# Substitutions in a nanobody against a PadR family regulator

The target was a PadR family transcriptional regulator from unclassified Candidatus Micrarchaeota.

Target sequence: MKAQESKALRRLKESLTTGNLWLSILTLLKKRDCYAYEISPLIKKQFGFEMNLIMGYLVLYKMEADGLISSYHMERKKYYKIIPFGKKQLENGKKLLTSTAARFG

Starting nanobody, numbered sequentially rather than by an antibody scheme: EVKLVESGGGLVQPGGSLRLSCAASGSLSRFIIVGWYRQTPGKQRDLVADILGQSITKYGDSVKGRFTISRDNTKNTVYLQMNSLKPEDTAVYYCYGLRLDDETYWGQGTQVTVSS

Predicted complex (target, then binder):
């Protein structure tokens, strides 16, 4: 028997997954460099949600523009790599989530 | 199959302008990212500018404010307007496209030389 999920809880889940893809993407890129197309199945495997492919490209593009990642070309693919500022921002994001959760009691 | 062909390169004096064109033999809409890279001898290709989708742009730091990328889907063409050219802009400029399946496409390159 499944417990009923409120709209509010579903919205929170979406905010922590598809609404903040950069957290999941940076976590994957800490392990190894990836190209965009392979990130979708890796997110599904590790985080249990579907990443829209077009949204994935948009997020990666903005993450590079923001200096969280860099890219390079190899074997006719564009690979993405986490860089030091991105690692720092990931750690700051994790701390923000942890401290915020603690404030709810 | 889509091919990318650059044109508009050449010799120009410092402070001058050039406009590069990249014609696609198929539809530009097949690319999620289109843009320009450049390469000098002995170095890797560096991003000059690109467009995600129709209008979201990114520029390399050394060209920001001087170069403008645009696309015209009716002509299947990507443009690079290069103003206030400097000798350090001398390079081979390559048109670039990235498809949703991560397959990359490169043009043959066009030489831009900025010299007195």
């Amino acid at each position: 028997m499944k417990a009923q999920e409120s709209k509010a809880l579903r919205r929170l889940k979406e905010s922590l997954t598809t609404g903040n893809l950069w957290l999941s993407i940076l976590t994957l890129l800490k392990k190894r460099d990836c190209y965009a197309y392979e990130i979708s199945p890796l997110i599904k495997k590790q985080f249990g949600f579907e990443m829209n492919l077009i949204m994935g490209y948009l997020v990666l593009y903005k993450m590079e523009a923001d200096g969280l990642i860099s890219s390079y070309h190899m074997e006719r693919k564009k690979y993405y790599k986490i860089i030091p500022f991105g690692k720092k921002q990931l750690e700051n994001g994790k701390k923000l989530l942890t401290s915020t959760a603690a404030r709810f009691g | 199959e889509v091919k990318l062909v650059e044109s508009g390169g050449g010799l120009v004096q410092p402070g001058g302008s050039l406009r590069l064109s990249c014609a696609a033999s198929g539809s530009l809409s097949r690319f999620i990212i289109v843009g320009w890279y450049r390469q000098t001898p002995g170095k890797q290709r560096d991003l000059v500018a690109d467009i995600l989708g129709q209008s979201i742009t990114k520029y390399g730091d050394s060209v920001k404010g001087r170069f403008t990328i645009s696309r015209d889907n009716t002509k299947n063409t990507v443009y690079l307007q290069m103003n206030s050219l400097k000798p350090e802009d001398t390079a081979v400029y390559y048109c670039y496209g990235l498809r949703l399946d991560d397959e990359t496409y490169w043009g043959q390159g066009t030489q831009v030389t900025v010299s007195s």

However plausible they look, the structures and binding effects described here were all computed, and none was measured.

## CDR3 beside target Y37

Step 1 made the substitution D101→R in the nanobody's CDR3, where the aspartate only grazed target Y37, Y57 and K77. The predicted effect was positive. The arginine lay against target Y37 and hydrogen-bonded to it, while its backbone bonded to target Y57, although binder L98, R99 and L100 each lost a contact with Y57. A long side chain probably reached a tyrosine that the short aspartate could not use. This design became the baseline, the best so far and the reference for the following steps.

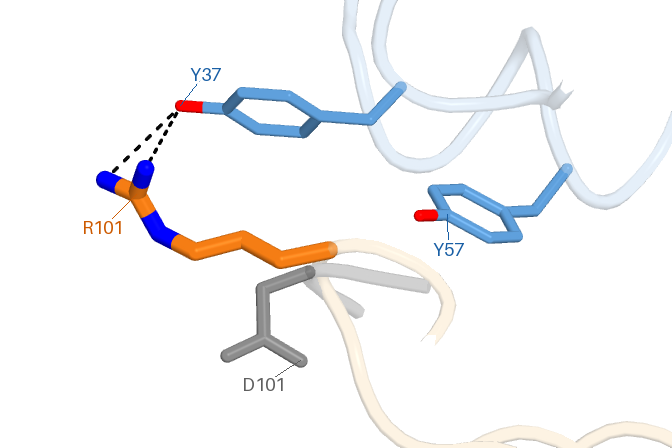
D101→R beside target Y37 and Y57, with the old side chain in gray, the new one in orange and target residues in blue. Here and below, any dashes link polar atoms that lie close in one sampled model; some don't hold up in repeat predictions, and the text doesn't count them.

## CDR2 and CDR1 at target Y61 and Y57

Step 2 tried I56→Q in CDR2. The isoleucine rested on target Y61 and made a backbone hydrogen bond to it. The predicted effect was neutral, so the baseline stayed. Glutamine kept the backbone bond and gave up the packing, which suggested that this side-chain contact contributed little.

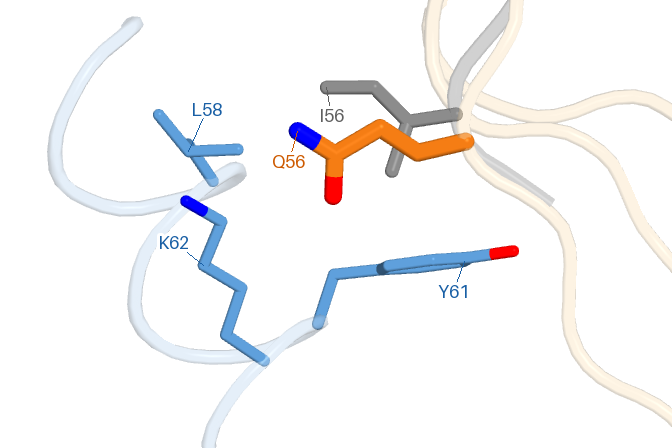
I56→Q with target L58, Y61 and K62.

In step 3, D50→P replaced a CDR2 aspartate that packed against target Y61 and hydrogen-bonded to it through both side chain and backbone. The predicted effect was strongly negative. The variant could not be placed reliably on the target, leaving no new contacts to interpret. Proline has neither a carboxylate nor a backbone NH, and it restricts the chain's shape, so it may have dismantled the site that held Y61.

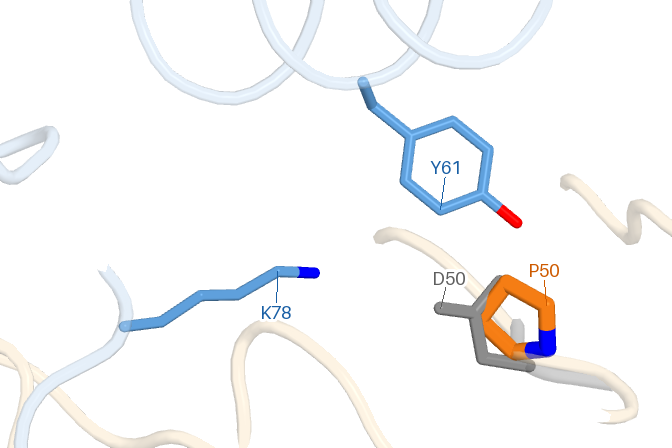
D50→P, with the variant laid onto the earlier design's pose, near target Y61 and K78.

Step 4 moved to CDR1 with I32→W, at an isoleucine that leaned on target Y57. Here the predicted effect was large and negative. Tryptophan kept that contact and reached target I54, while binder L98 and D102 also gained contacts with Y57. These additions did not explain the result, though the bulky ring may have been hard to accommodate beside CDR3.

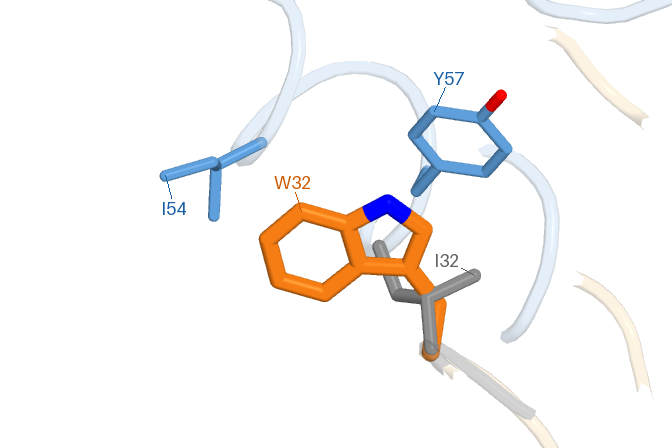
I32→W next to target I54 and Y57.

## CDR3 along target H73 to K78

Step 5 was Y96→W, at a CDR3 tyrosine that sat against target H73. The predicted effect was negligible, and the baseline kept its tyrosine. Tryptophan touched both H73 and K78 of the target, and binder L98 and D102 gained contacts with target Y57, but the main-chain hydrogen bond between binder T104 and target R76 disappeared. The gains and the loss may have cancelled.

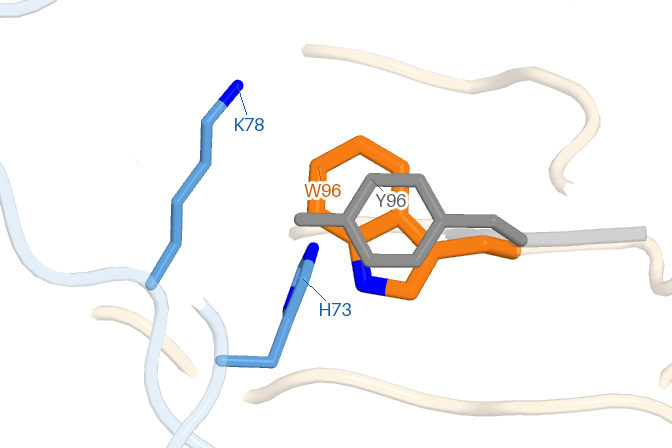
Y96→W with target H73 and K78.

T104→L followed in step 6. This CDR3 threonine packed against target R76 and K77, and both its backbone and its hydroxyl bonded to the backbone of R76. The substitution had a negative predicted effect. Leucine touched target H73, R76 and K77, and binder L98 gained contact with target Y57, but the hydrogen bonds to R76 were gone. Extra nonpolar contact apparently could not replace that polar pairing.

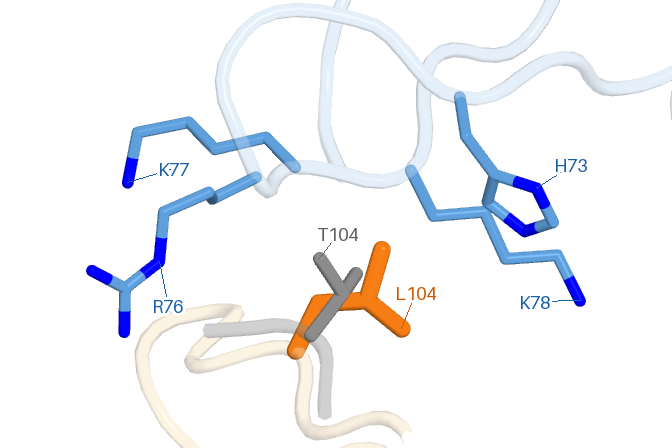
T104→L among target H73, R76, K77 and K78.

## Around the target helix bearing Y57 and Y61

Step 7 introduced R99→Y in CDR3, where the arginine made only glancing contact with target Y57. The predicted effect came out negative. Tyrosine was just as marginal a partner, and the only gain was binder L98 against target Y57, so the contacts offered no explanation. The loop may have preferred a flexible, positively charged residue here.

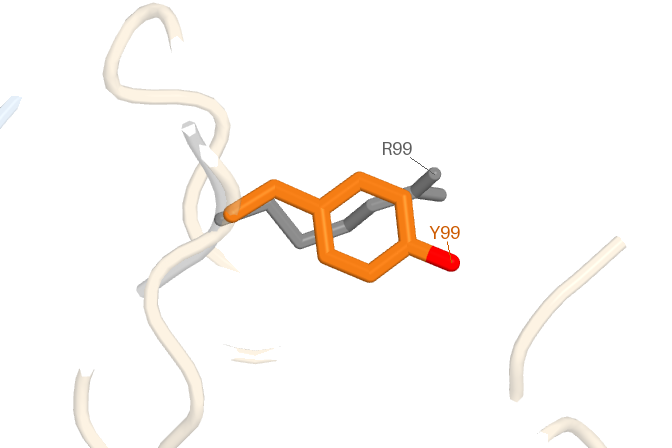
R99→Y, with no target residue near enough to be drawn.

In step 8, T57→S removed a methyl group from a CDR2 residue that just brushed target Y61. The predicted effect was essentially nil, and the baseline was unchanged. Serine remained at the fringe of Y61, so the methyl group probably had little role at the interface.

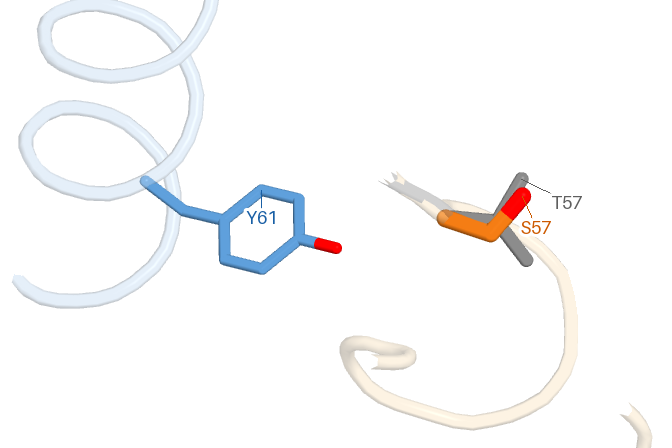
Binder T57→S near target Y61.

Step 9 tested D50→W, at the CDR2 aspartate that held target Y61 by packing and hydrogen bonds. A strongly negative predicted effect followed, and no dependable bound arrangement emerged. As with proline, the likely problem was the loss of a compact polar partner for Y61, here perhaps compounded by the size of the indole ring.

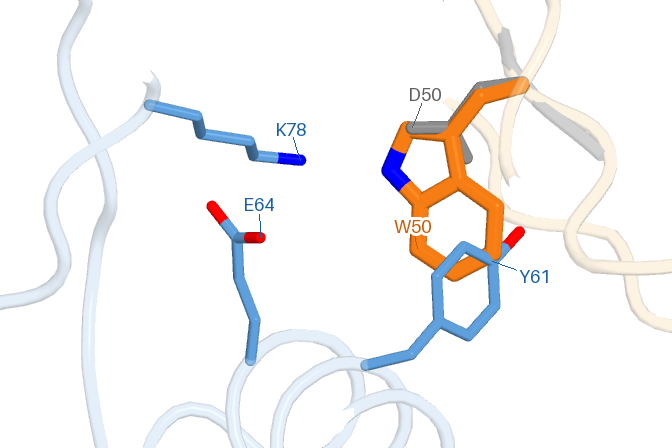
D50→W, with the variant overlaid on the earlier design's pose, beside target Y61, E64 and K78.

With I56→W, step 10 revisited the CDR2 isoleucine whose side chain and backbone both met target Y61. The predicted effect was neutral, and the substitution was not kept. Tryptophan preserved the backbone hydrogen bond and spread across target L58, Y61 and K62, while binder L98 gained contact with target Y57. Since glutamine packed less and tryptophan more with similar results, the position seemed tolerant of quite different side chains.

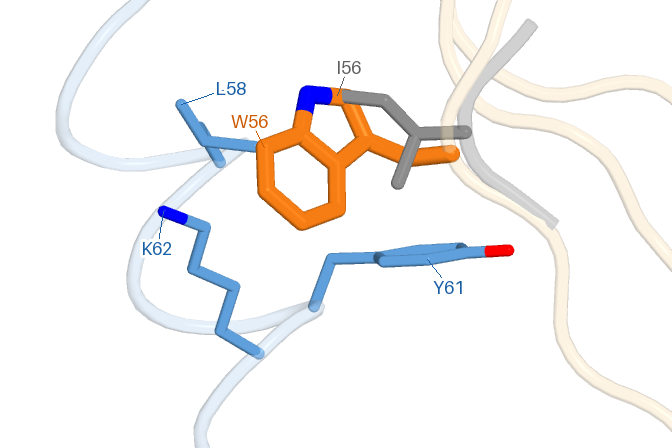
I56→W alongside target L58, Y61 and K62.

Step 11 shortened a CDR1 side chain with I33→V, where the isoleucine lay against target Y61. The predicted effect was sharply negative. Valine made no consistent contact with the target. Both residues are hydrophobic and β-branched, so the difference was probably one of reach: isoleucine's extra carbon may have helped seat Y61 or supported the binder residues around it.

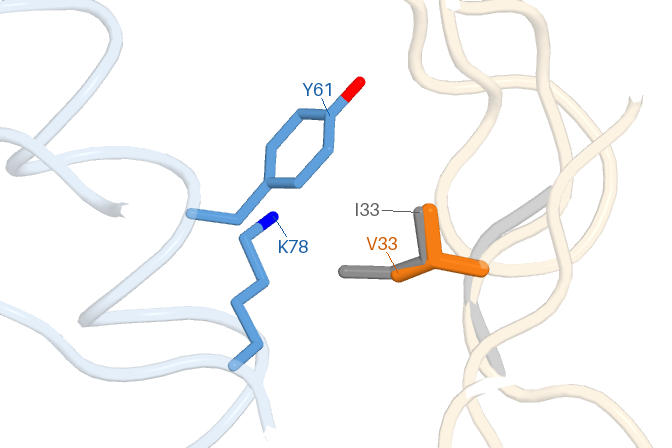
I33→V with target Y61 and K78.

## CDR3 between target Y35 and Y57

Step 12 made D102→S in CDR3. The aspartate packed against target Y35, A36, Y37 and Y57, with hydrogen bonds to Y57 and to the backbone of Y37. The predicted effect was positive, and S102 joined R101 in the baseline.

Serine kept those hydrogen bonds and the packing on target Y35, and added a backbone bond to target Y57. Binder L98 also settled against Y57, and the backbones of binder R99 and L100 bonded to it, although R101 lost its hydrogen bonds to target Y37 and Y57. A small, neutral hydroxyl probably met the same polar needs while letting the loop close around Y57.

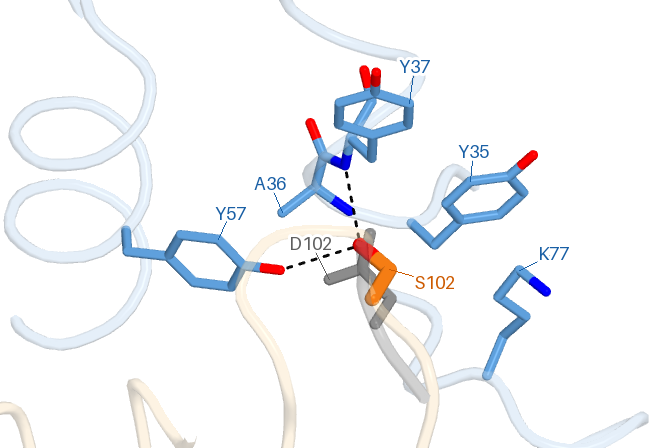
D102→S amid target Y35, A36, Y37, Y57 and K77.

Step 13 was R99→K, at a CDR3 residue that now bonded to target Y57 through its backbone. There was no appreciable predicted effect, so arginine stayed. Lysine made the same backbone bond. Taken with the tyrosine of step 7, this fitted a preference for a flexible, basic side chain, with no particular need for arginine.

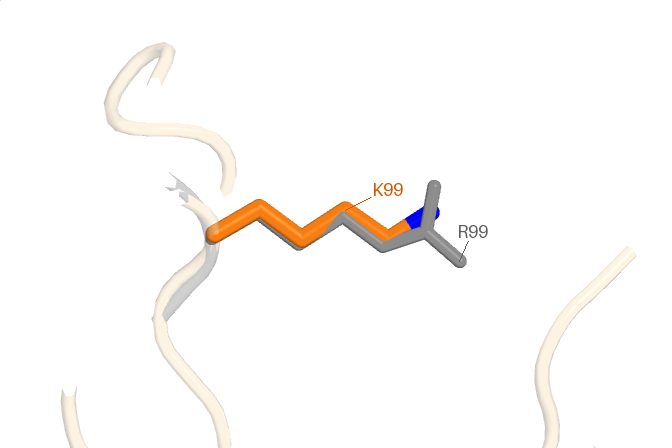
R99→K, shown without target residues because none lay close enough.

## CDR2 against target Y61 and E64

In step 14, K58→G removed a CDR2 side chain. The lysine packed against target Y61, bonded to it through the backbone and formed a salt bridge with target E64, while lying near the like charge of target K78. The predicted effect proved positive, and G58 was carried into the baseline.

Glycine retained only the backbone bond. Elsewhere, binder Y96 took over from binder framework Y37 in hydrogen-bonding to target H73, and binder T104 lost contact with target K78. Relief from charge repulsion may have outweighed the lost salt bridge, or glycine's flexibility may have eased the backbone's approach to Y61. This step could not separate the two.

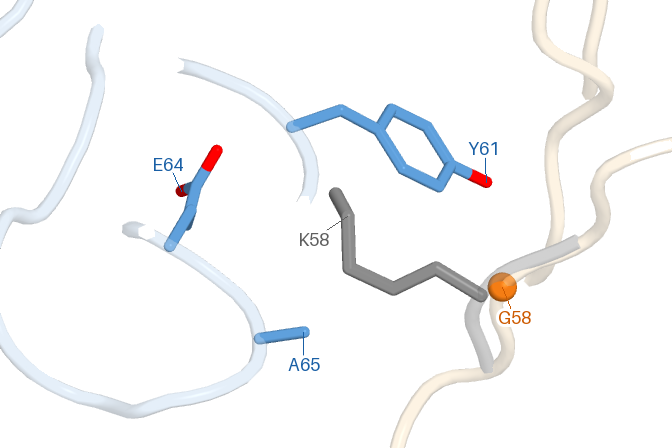
K58→G beside target Y61, E64 and A65.

Step 15 tried L52→H, at a CDR2 leucine nestled against target Y57, L58 and Y61. Its predicted effect was heavily negative. Histidine touched only Y61, and binder D50 lost both its packing and its hydrogen bonds with that tyrosine. A flat, polar ring probably suited this hydrophobic stretch of helix poorly, and the disturbance appeared to spread to D50.

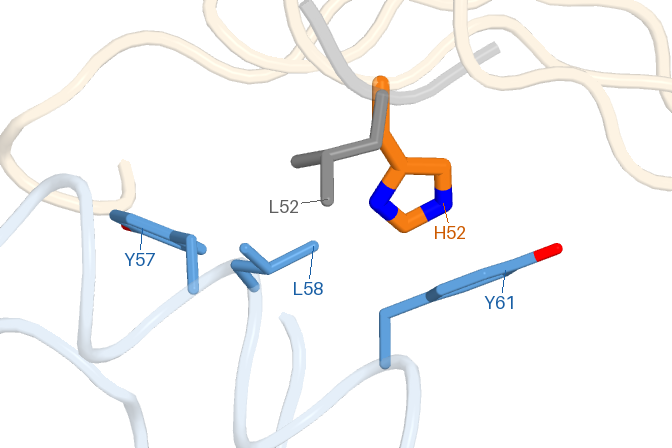
L52→H facing target Y57, L58 and Y61.

G58→P came in step 16, at the CDR2 glycine whose sole contact was its backbone hydrogen bond to target Y61. The predicted effect was negative by a wide margin. Proline rested against Y61, but the bond vanished. Lysine and glycine had both made it, which pointed to proline's missing NH or its rigid backbone as the likely cause.

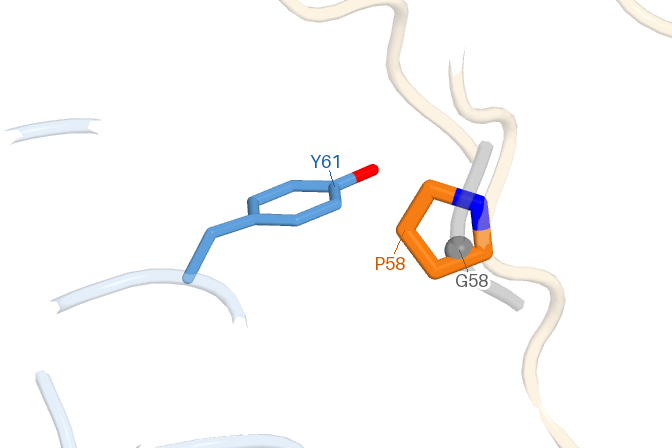
Binder G58→P next to target Y61.

## Polar contacts with target Y37, Y57 and Y61

Step 17 applied S102→D in CDR3, restoring the original residue in a baseline that now included G58. The serine touched target Y35 and hydrogen-bonded to target Y57 and the backbone of target Y37. The predicted effect was negative.

Aspartate bonded to target Y57 and the backbones of target A36 and Y37, and binder L100 and R101 gained contacts. However, target Y57 lost its packing with binder L52 and L98 and its bonds to the backbones of binder residues 99 and 102. As in step 12, serine seemed to allow a better fit around that tyrosine.

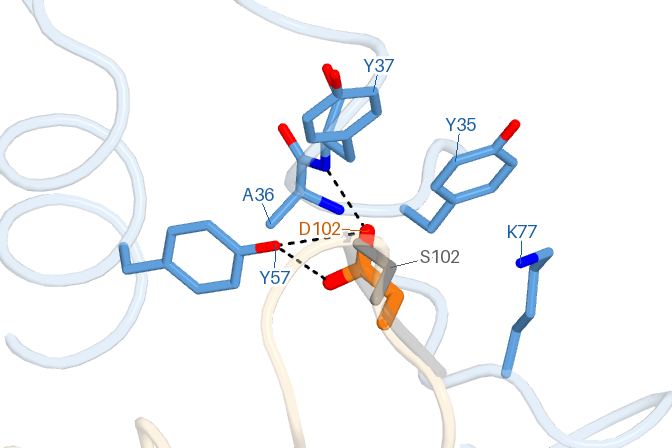
S102→D with target Y35, A36, Y37, Y57 and K77.

Step 18 repeated D50→W on the updated baseline, where the CDR2 aspartate still packed against and hydrogen-bonded to target Y61. The predicted effect was again strongly negative. This time a bound arrangement was obtained, with tryptophan touching Y61 but forming no hydrogen bond to it. Binder I32 and I33 gained contacts with target I54 and Y57 respectively, while binder L52, I56 and G58 lost theirs with Y61. The large ring probably displaced the tyrosine from its seat in CDR2.

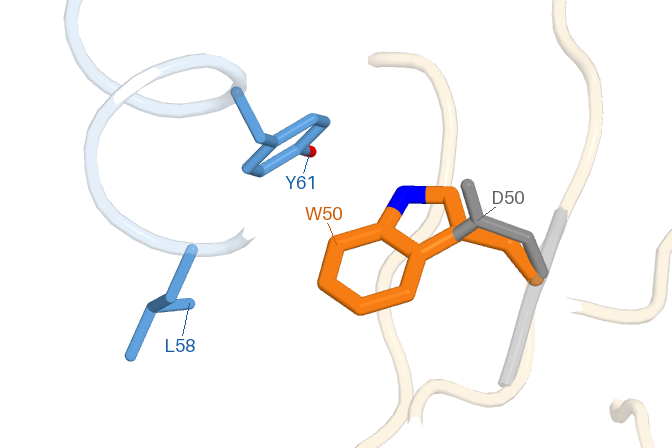
D50→W, with the old binder laid onto the new pose, near target L58 and Y61.

Step 19 made S102→E, at the CDR3 serine that contacted target Y35, Y57 and the backbone of target Y37. This had a large negative predicted effect. Glutamate still touched Y35 and bonded to Y57, but it reached target K77 and the backbone of target K78 instead of Y37. The backbone bonds from binder residues 99 and 102 to Y57 were also lost. Both acidic residues thus trailed serine, and the longer one probably overshot the site beside target Y37.

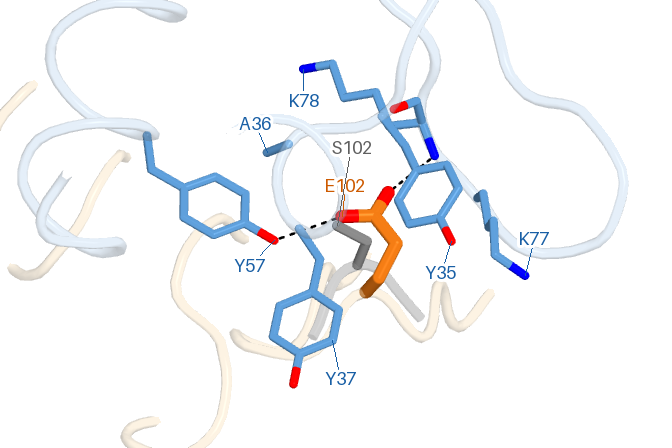
S102→E among target Y35, A36, Y37, Y57, K77 and K78.

## The interface as a whole

The best design combined K58→G, D101→R and D102→S. Their joint predicted effect relative to the starting nanobody was strongly positive, and the interface was modelled with confidence.

Final sequence: EVKLVESGGGLVQPGGSLRLSCAASGSLSRFIIVGWYRQTPGKQRDLVADILGQSITGYGDSVKGRFTISRDNTKNTVYLQMNSLKPEDTAVYYCYGLRLRSETYWGQGTQVTVSS

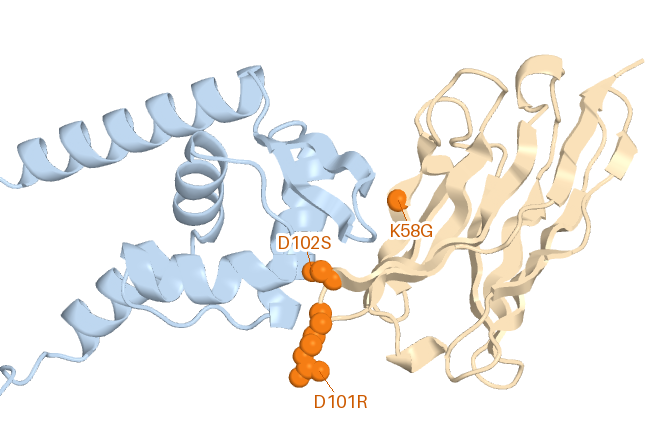
The whole final complex, with the target in pale blue, the binder in pale orange and the side chains that differ from the start as orange spheres.

Above all, the predictions favored a close fit around target Y61 and Y57. At Y61, that meant a compact hydrogen-bonding aspartate at binder position 50, a hydrophobic leucine at 52 and a backbone free to hydrogen-bond at 58, where glycine did best. Isoleucine was much preferred to valine at binder position 33, although it was not among the final model's steady contacts. Binder positions 56 and 57 tolerated the substitutions tried.

Around target Y57, the favored binder offered aliphatic side chains at 32, 52, 98 and 100, along with hydrogen bonds from the CDR3 backbone. It had a small, neutral serine at 102, an arginine at 101 lying against target Y37, and a flexible basic residue at 99. Binder T104 paired with the backbone of target R76, while the aromatic binder residues Y37, Y96 and W106 gathered around target H73.

The predictions argued against proline at binder positions 50 and 58, tryptophan at 32 and 50, histidine at 52, tyrosine at 99, acidic residues at 102 and leucine at 104. No tryptophan substitution improved predicted binding, even where it touched more of the target, whereas smaller residues at 58 and 102 that preserved the hydrogen bonds at those positions did.